# Redesigning a minibinder against a Streptomyces histidine kinase

The target is a histidine kinase, or possibly one domain of it, from an unclassified Streptomyces.

Target sequence: MVTAWEVVQSAVSEVEQYRRVAATEIEPCRIRGDFVADLSHLLAELIENALVYSGVLLPVEVYGWRELDEYCLAVVDWGIGMSPEELARANARLSGHESFLVAPTRYLGHYVAGRLTGRLGAHVELRPTEGSGITAYVGLPAAVLVEEAGVRAAT

Starting binder sequence: QIFIRLVDKASRELEAEYPDEVYELIEKFLESGDKYSTLRFKDYTVFLSYKEYNGQRYVSVFAKKN

Predicted structure:
């Protein structure tokens, strides 16, 4: 059994600048084992992107919470953000709808993230953080989660 | 009709401290039509998300006190 917190910690361990990452508000949720590696790699790519667009003294923050039958993760930076054009291109790469005719290798991480998103059946979306910065949202469908087997919550 | 979910302890504290303001943030979020929003309000970071589930509409509030 692997929790969302453990997957986030695994992703953080993949990044060189892990000391700039704060991940203290991750709600408990169990992730199916066959999706753990893909999710960890996806989060690592998103965290590395956030570190690139953030100031060197600003933390990258990771949050997670239950969204009814789904689970939402957010990778937040408070940095310089992206132009609307840069944001649209990044979201296109993450969606997997990018052309292969001319694909600079420096964006390979975005294409990898797009493929991982597809394998997870996840929804990944970059949006401006109100004020300054970028928030990457990852919506994990019920199929990625381990459902608690009919055990009550509040007895 | 919209169901409001205050997902964590911090979001419940935020709503208790600033009830009118939290409902104003939710109303604004619903009007935007966005699925997600991240903002700062007072000494909190606030996440809003919208989801339809079993024929009902939900807005979830998750927060962190900075």
């Amino acid at each position: 059994m692997v929790t969302a917190w453990e997957v986030v910690q695994s992703a953080v361990s993949e990044v060189e600048q892990y000391r700039r990452v704060a991940a203290t508000e991750i709600e408990p949720c169990r992730i199916r084992g066959d999706f753990v590696a893909d999710l960890s790699h996806l989060l690592a790519e998103l965290i590395e992107n956030a570190l690139v667009y953030s100031g060197v003294l600003l933390p990258v923050e990771v949050y997670g919470w239950r969204e009814l039958d789904e689970y939402c993760l957010a990778v937040v930076d408070w940095g310089i953000g992206m132009s609307p054009e840069e944001l649209a291109r990044a979201n296109a790469r993450l969606s997997g709808h990018e052309s292969f005719l001319v694909a600079p290798t420096r964006y390979l991480g975005h294409y990898v993230a797009g493929r991982l998103t597809g394998r997870l059946g996840a929804h990944v979306e970059l949006r401006p953080t109100e004020g300054s910065g970028i928030t990457a949202y990852v919506g994990l469908p019920a199929a990625v989660l381990v459902e608690e087997a009919g055990v009550r919550a509040a007895t | 009709q919209i169901f409001i979910r205050l997902v964590d302890k911090a979001s419940r504290e935020l709503e208790a401290e600033y009830p009118d303001e939290v409902y104003e943030l939710i109303e604004k979020f619903l009007e935007s039509g966005d699925k997600y929003s991240t903002l700062r309000f007072k000494d909190y970071t606030v996440f809003l998300s919208y989801k339809e589930y079993n024929g009902q509409r939900y807005v979830s509030v998750f927060a962190k006190k900075n």

All structures and changes in binding described here are predictions, not measurements.

## Trial 1: D34E+L39Y+S60K

D34E+L39Y+S60K ranks worse than the starting design, which remains the baseline. Originally, binder Asp34 forms a salt bridge with target Arg127, Leu39 rests against target Glu130, and Ser60 grazes target Glu67. The mutant cannot be placed reliably on the target, so contacts cannot show which mutation is responsible.

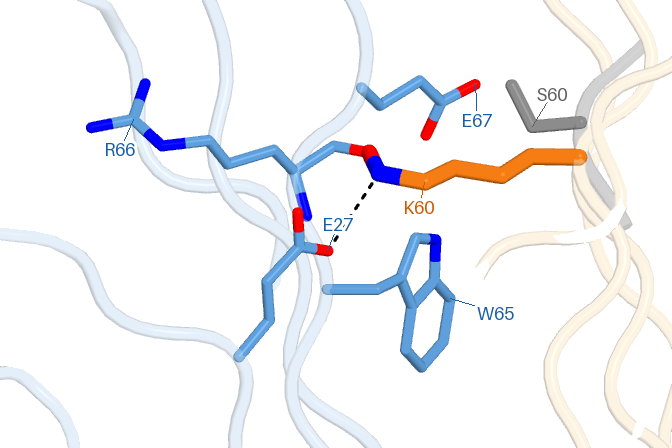
S60K near target Trp65 and Glu67, with the old side chain in gray, the new one in orange and target residues in blue. Dashes in these pictures mark polar contacts in a single prediction; the description keeps to bonds found in a majority of the models.

## Trial 2: K64H

With K64H, predicted affinity increases, and the mutant becomes the baseline. Binder Lys64, on strand 4, lies against target Glu25 and Tyr63. Histidine keeps these neighbors, reaches target Thr24 and hydrogen-bonds to Glu25, suggesting that a compact polar ring fits better than a flexible chain. Elsewhere, binder Arg40 gains a salt bridge with target Glu61.

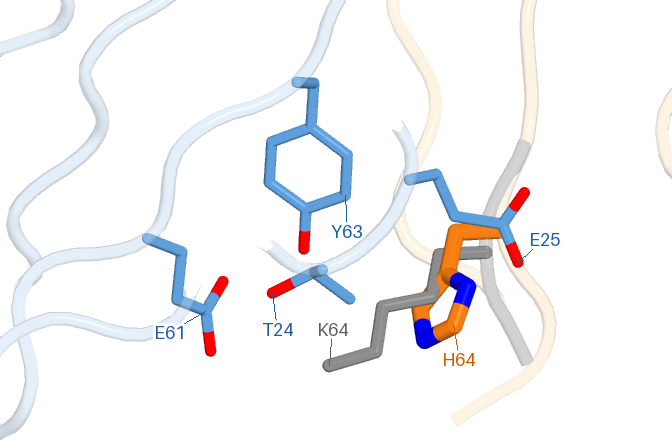
K64H beside target Thr24, Glu25, Glu61 and Tyr63.

## Trial 3: T45D

T45D is predicted to bind worse and is dropped. Like threonine, aspartate at this strand 3 position touches target Trp78, but it also brings a negative charge close to target Glu61. Repulsion is a likely cause, and binder Arg40 loses its salt bridge with that same glutamate.

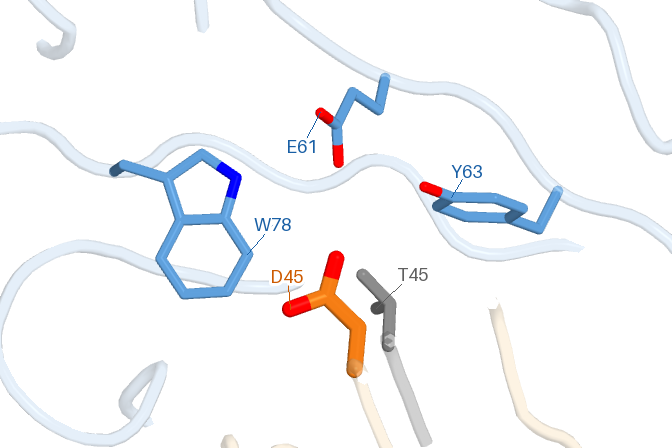
T45D with target Glu61, Tyr63 and Trp78.

## Trial 4: P19R+T38V

P19R+T38V ranks better and is carried forward. Binder position 19, in helix 2, has no lasting target contact either way. On strand 2, Val38 retains packing with target Thr129 and Thr135 and a backbone hydrogen bond to target Tyr137. It gives up threonine's side-chain bond to Tyr137, its backbone pairing with target Glu130 and its contact with target Val76. Meanwhile, binder Phe47 reaches Tyr137. These mixed changes do not readily explain the gain, and neither mutation can be credited alone.

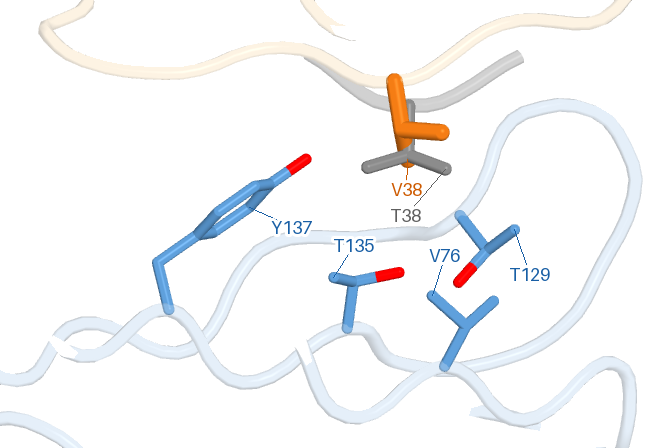
T38V among target Val76, Thr129, Thr135 and Tyr137.

## Trial 5: E15M

E15M increases predicted affinity and joins the baseline. Neither glutamate nor methionine at this helix 1 position touches the target consistently, so the contacts leave the improvement unexplained.

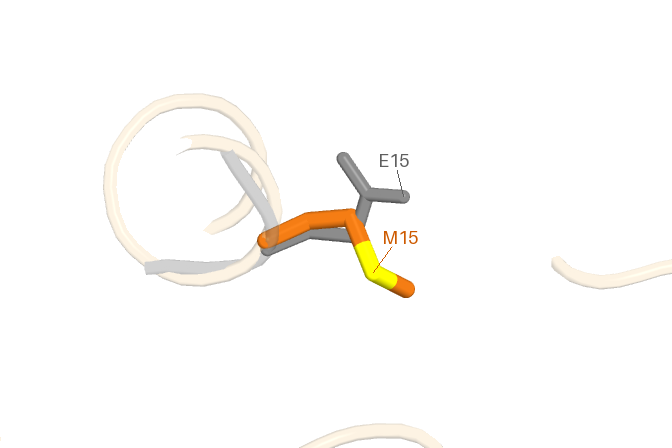
E15M, with no target residue near enough to be drawn.

## Trial 6: V38K

V38K ranks far worse, so valine stays. Binder Val38 sits against target Thr129 and Thr135, whereas the lysine mutant has no dependable binding geometry. A site that accepts the small, beta-branched threonine and valine probably cannot accommodate a long, charged chain.

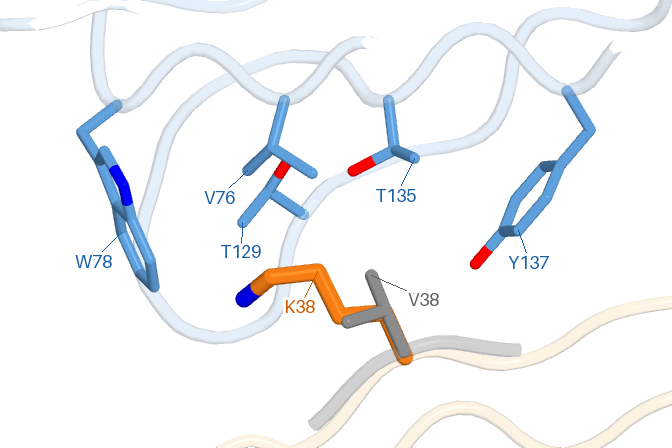
V38K with target Val76, Trp78, Thr129, Thr135 and Tyr137.

## Trial 7: F47W+Y53N+S60K

For F47W+Y53N+S60K, predicted affinity decreases sharply, and the baseline stands. Binder Phe47, on strand 3, nestles among target Tyr63, Trp65, Ala74, Val76 and Tyr137, while binder Tyr53 covers target Leu68 and Asp69. The mutant's placement is uncertain. Tryptophan may crowd the hydrophobic patch, asparagine may sacrifice packing, or Lys60, also present in trial 1, may not fit.

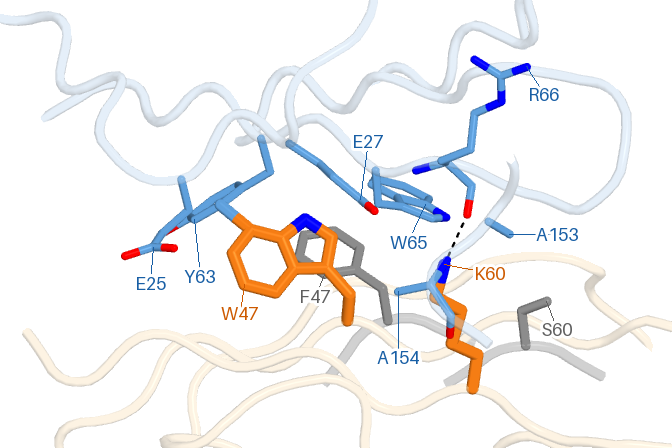
F47W and S60K near target Glu27, Tyr63, Trp65 and Arg66.

## Trial 8: F3I+D8N+K28R+S49V

F3I+D8N+K28R+S49V is predicted to bind better and becomes the baseline. On strand 3, Val49 trades serine's hydrogen bond to target Glu67 for packing against target Trp65 and Glu67. In a binder loop, Asn8 removes a negative charge near target Glu25, and from helix 2, Arg28 forms a new salt bridge with target Glu130. Binder position 3 still has no regular contact.

Binder Arg5 also gains a salt bridge with Glu67, and binder Val38 recovers the backbone pairing with Glu130. Improved packing and charge matching are both plausible causes, but their effects cannot be separated.

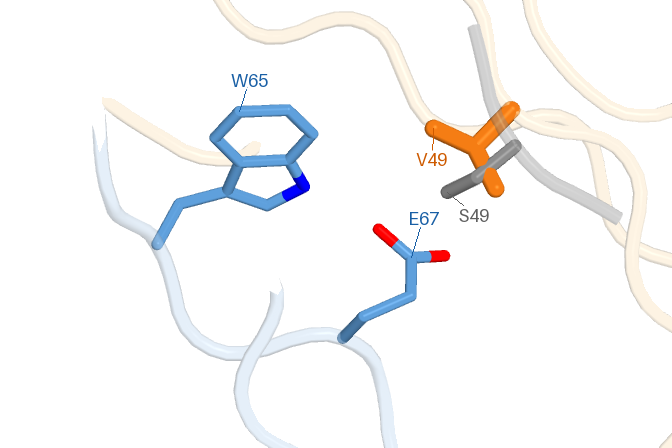
S49V beside target Trp65 and Glu67.

## Trial 9: S60I

S60I causes a large decrease in predicted affinity and is discarded. In the current baseline, binder Ser60 on strand 4 hydrogen-bonds to target Glu67. Isoleucine presses against target Glu67 and Leu68 but cannot make that bond, and binder Arg5 loses its salt bridge to Glu67. The position seems to need a small, polar residue, consistent with the earlier trials containing S60K.

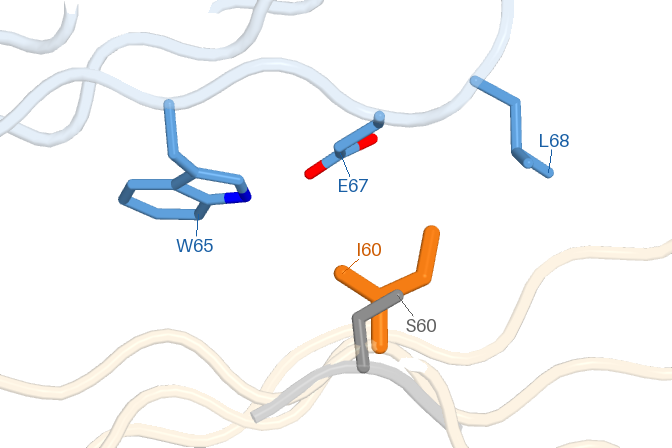
S60I with target Trp65, Glu67 and Leu68.

## Trial 10: E24R+D34N+T45V

E24R+D34N+T45V ranks better, and all three mutations are kept. Where binder Thr45 only brushes target Tyr63, valine packs against both Tyr63 and target Trp78, a plausible benefit of a nonpolar group beside aromatic rings. In the binder loop, Asn34 replaces aspartate's salt bridge to target Arg127 with a hydrogen bond. Position 24, in helix 2, has no persistent contact before or after. Each mutation's share is unknown.

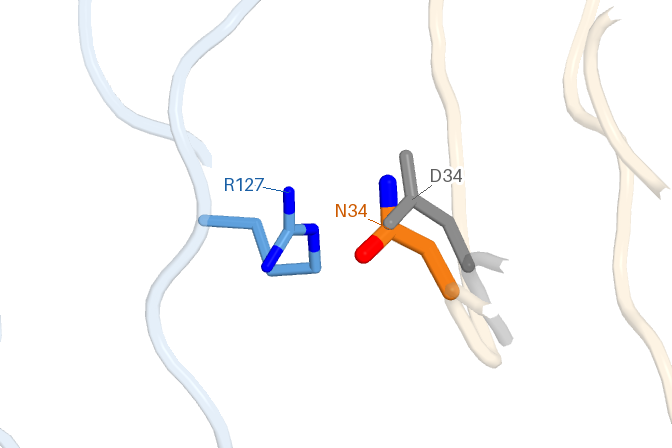
D34N next to target Arg127.

## Trial 11: N34V

N34V leaves predicted affinity essentially unchanged, and the baseline keeps asparagine. Valine loses the hydrogen bond to target Arg127 but still leans against that residue, which suggests the bond contributes little net benefit.

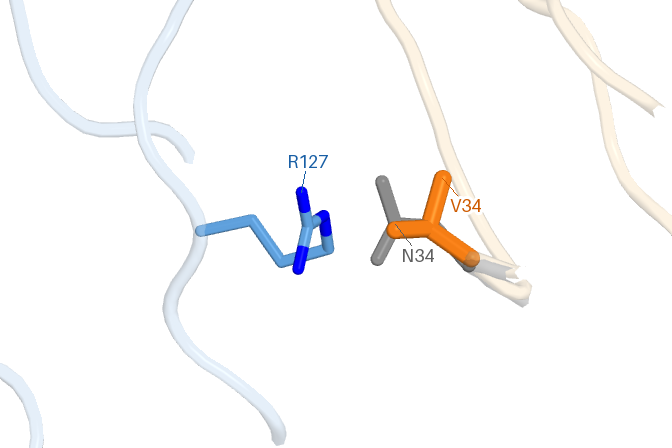
N34V next to target Arg127.

## Trial 12: R5F+V7M+S37D+K51E

R5F+V7M+S37D+K51E is predicted to bind far worse and is set aside. In the baseline, binder Arg5 and Lys51 form salt bridges with the target's acidic stretch of Glu67, Asp69 and Glu70. Binder Val7 touches target Trp65, and Ser37 skims target Tyr137. No reliable complex emerges for the mutant. Removing one positive charge and reversing another beside those acids is a likely cause, although the other mutations may contribute.

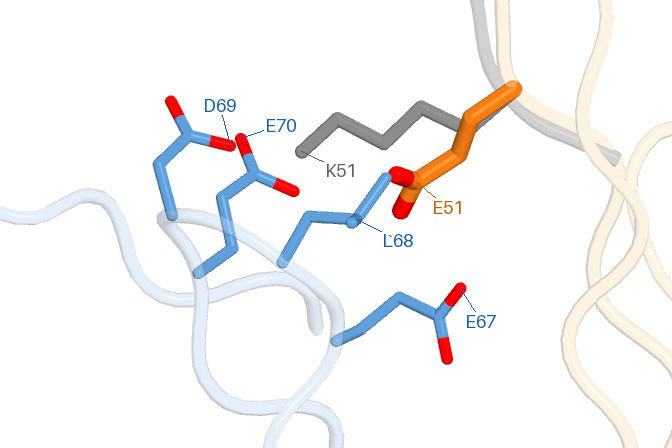
K51E, with the variant overlaid on the earlier design's pose, near target Glu67, Leu68, Asp69 and Glu70.

## Trial 13: Y36V+S37I

Y36V+S37I ranks about level with the baseline and is not adopted. On strand 2, binder Tyr36 spans target His123, Glu125 and Tyr137. Valine keeps only the Tyr137 contact but adds a backbone hydrogen bond to target Arg127. Binder Ile37, like serine, hardly meets the target. Losses and gains may cancel here.

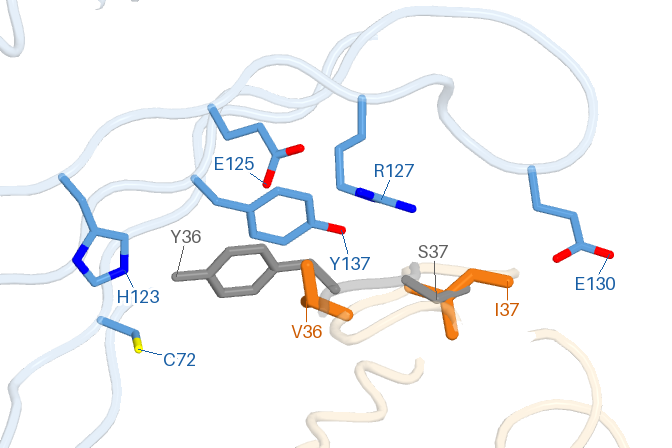
Y36V and S37I with target His123, Glu125, Arg127, Glu130 and Tyr137.

## Trial 14: K51H

With K51H, predicted affinity decreases steeply, so lysine is retained. Binder Lys51, on strand 3, lies along target Leu68 and forms salt bridges with target Asp69 and Glu70. Histidine still touches Leu68 and hydrogen-bonds to target Glu67, but the salt bridges vanish. A shorter, mostly neutral side chain apparently cannot replace lysine at this acidic turn.

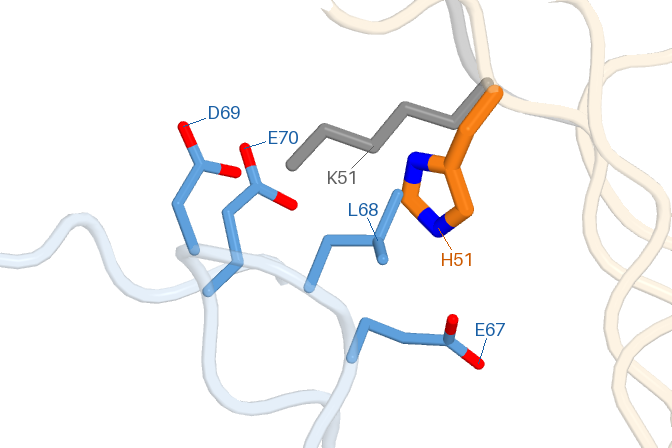
K51H beside target Glu67, Leu68, Asp69 and Glu70.

## Trial 15: R40K

R40K makes no appreciable difference to predicted binding, and arginine stays. Both side chains extend from strand 2 to lie against target Trp78, so either long, positive residue seems adequate.

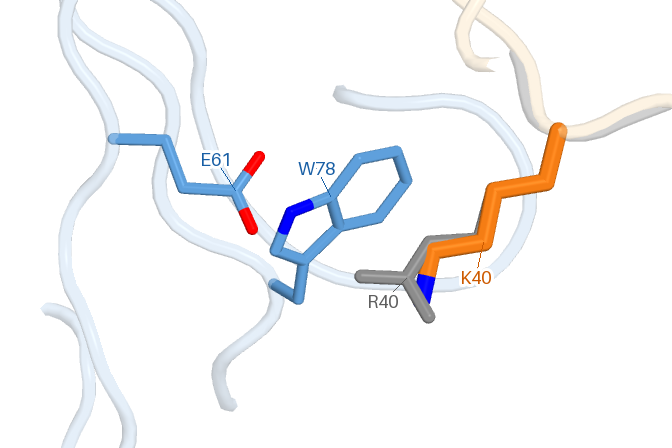
R40K with target Glu61 and Trp78.

## Trial 16: S60P+F62L

S60P+F62L ranks far worse, leaving the baseline in place. On strand 4, binder Ser60 bonds to target Glu67, and Phe62 covers target Glu25, Glu27, Tyr63 and Trp65. How the mutant would sit is unclear. Proline lacks serine's hydroxyl and tends to disrupt strands, while leucine lacks the aromatic face, so either could be responsible.

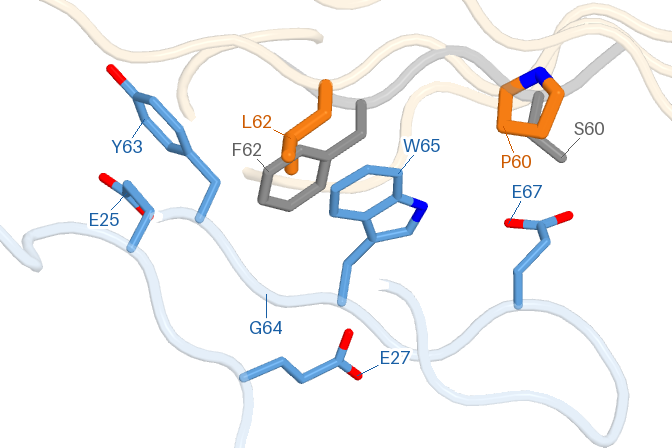
S60P and F62L near target Glu25, Glu27, Tyr63, Trp65 and Glu67.

## Trial 17: N8R+V49A+F62N

N8R+V49A+F62N is predicted to bind much worse and is not kept. Binder Asn8, which by now hydrogen-bonds to target Glu25, gives way to an arginine that forms a salt bridge there. However, binder Ala49 and Val7 lose contact with target Trp65, and Asn62 retains only that tryptophan among phenylalanine's partners. The lost packing probably outweighs the added charge pairing.

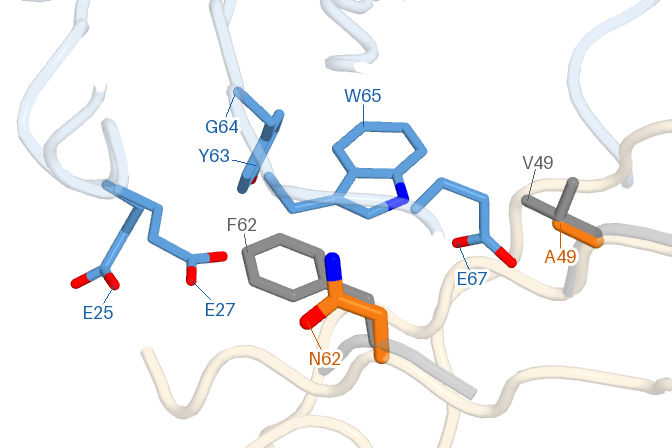
V49A and F62N with target Glu25, Glu27, Tyr63, Trp65 and Glu67.

## Trial 18: F62Y

F62Y decreases predicted affinity, so phenylalanine remains. Binder Tyr62 keeps contact with target Tyr63 and Trp65 but not with Glu25 and Glu27. Binder Asn8 also loses its bond to Glu25, Val49 its contact with Trp65, and His64 its contact with target Thr24. Accommodating the extra hydroxyl may shift the ring and its neighbors.

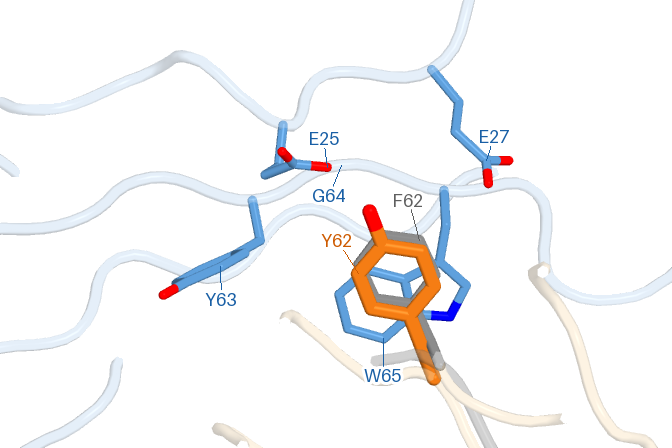
F62Y among target Glu25, Glu27, Tyr63 and Trp65.

## The final design

The best design is the baseline established in trial 10. It carries F3I+D8N+E15M+P19R+E24R+K28R+D34N+T38V+T45V+S49V+K64H and ranks far better than the starting design.

Final binder sequence: QIIIRLVNKASRELMAEYRDEVYRLIERFLESGNKYSVLRFKDYVVFLVYKEYNGQRYVSVFAHKN

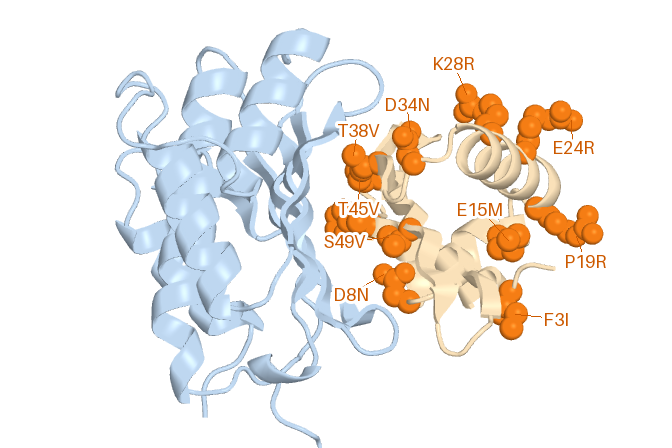
The final complex, with the target in pale blue, the binder in pale orange and side chains that differ from the start as orange spheres.

## What this target wants from a binder

The predictions favor a hydrophobic binder sheet laid across target Tyr63, Trp65 and their neighbors. Binder Phe47 and Phe62 form its center, flanked by valines at positions 7, 45 and 49. A small, beta-branched residue at binder position 38 fits against target Thr129 and Thr135.

Around this center, they favor partners for the target's acids: binder Lys51 for Asp69 and Glu70, binder Arg5 and the small Ser60 for Glu67, and binder His64 and Asn8 for Glu25. Binder positions 34, 36, 37 and 40 tolerate some substitution.

They disfavor aspartate at binder position 45, lysine at 38, loss of the positive charge at 51 and a bulky side chain at 60. Every design that replaces binder Phe62 also ranks worse, even when the only change is tyrosine's added hydroxyl.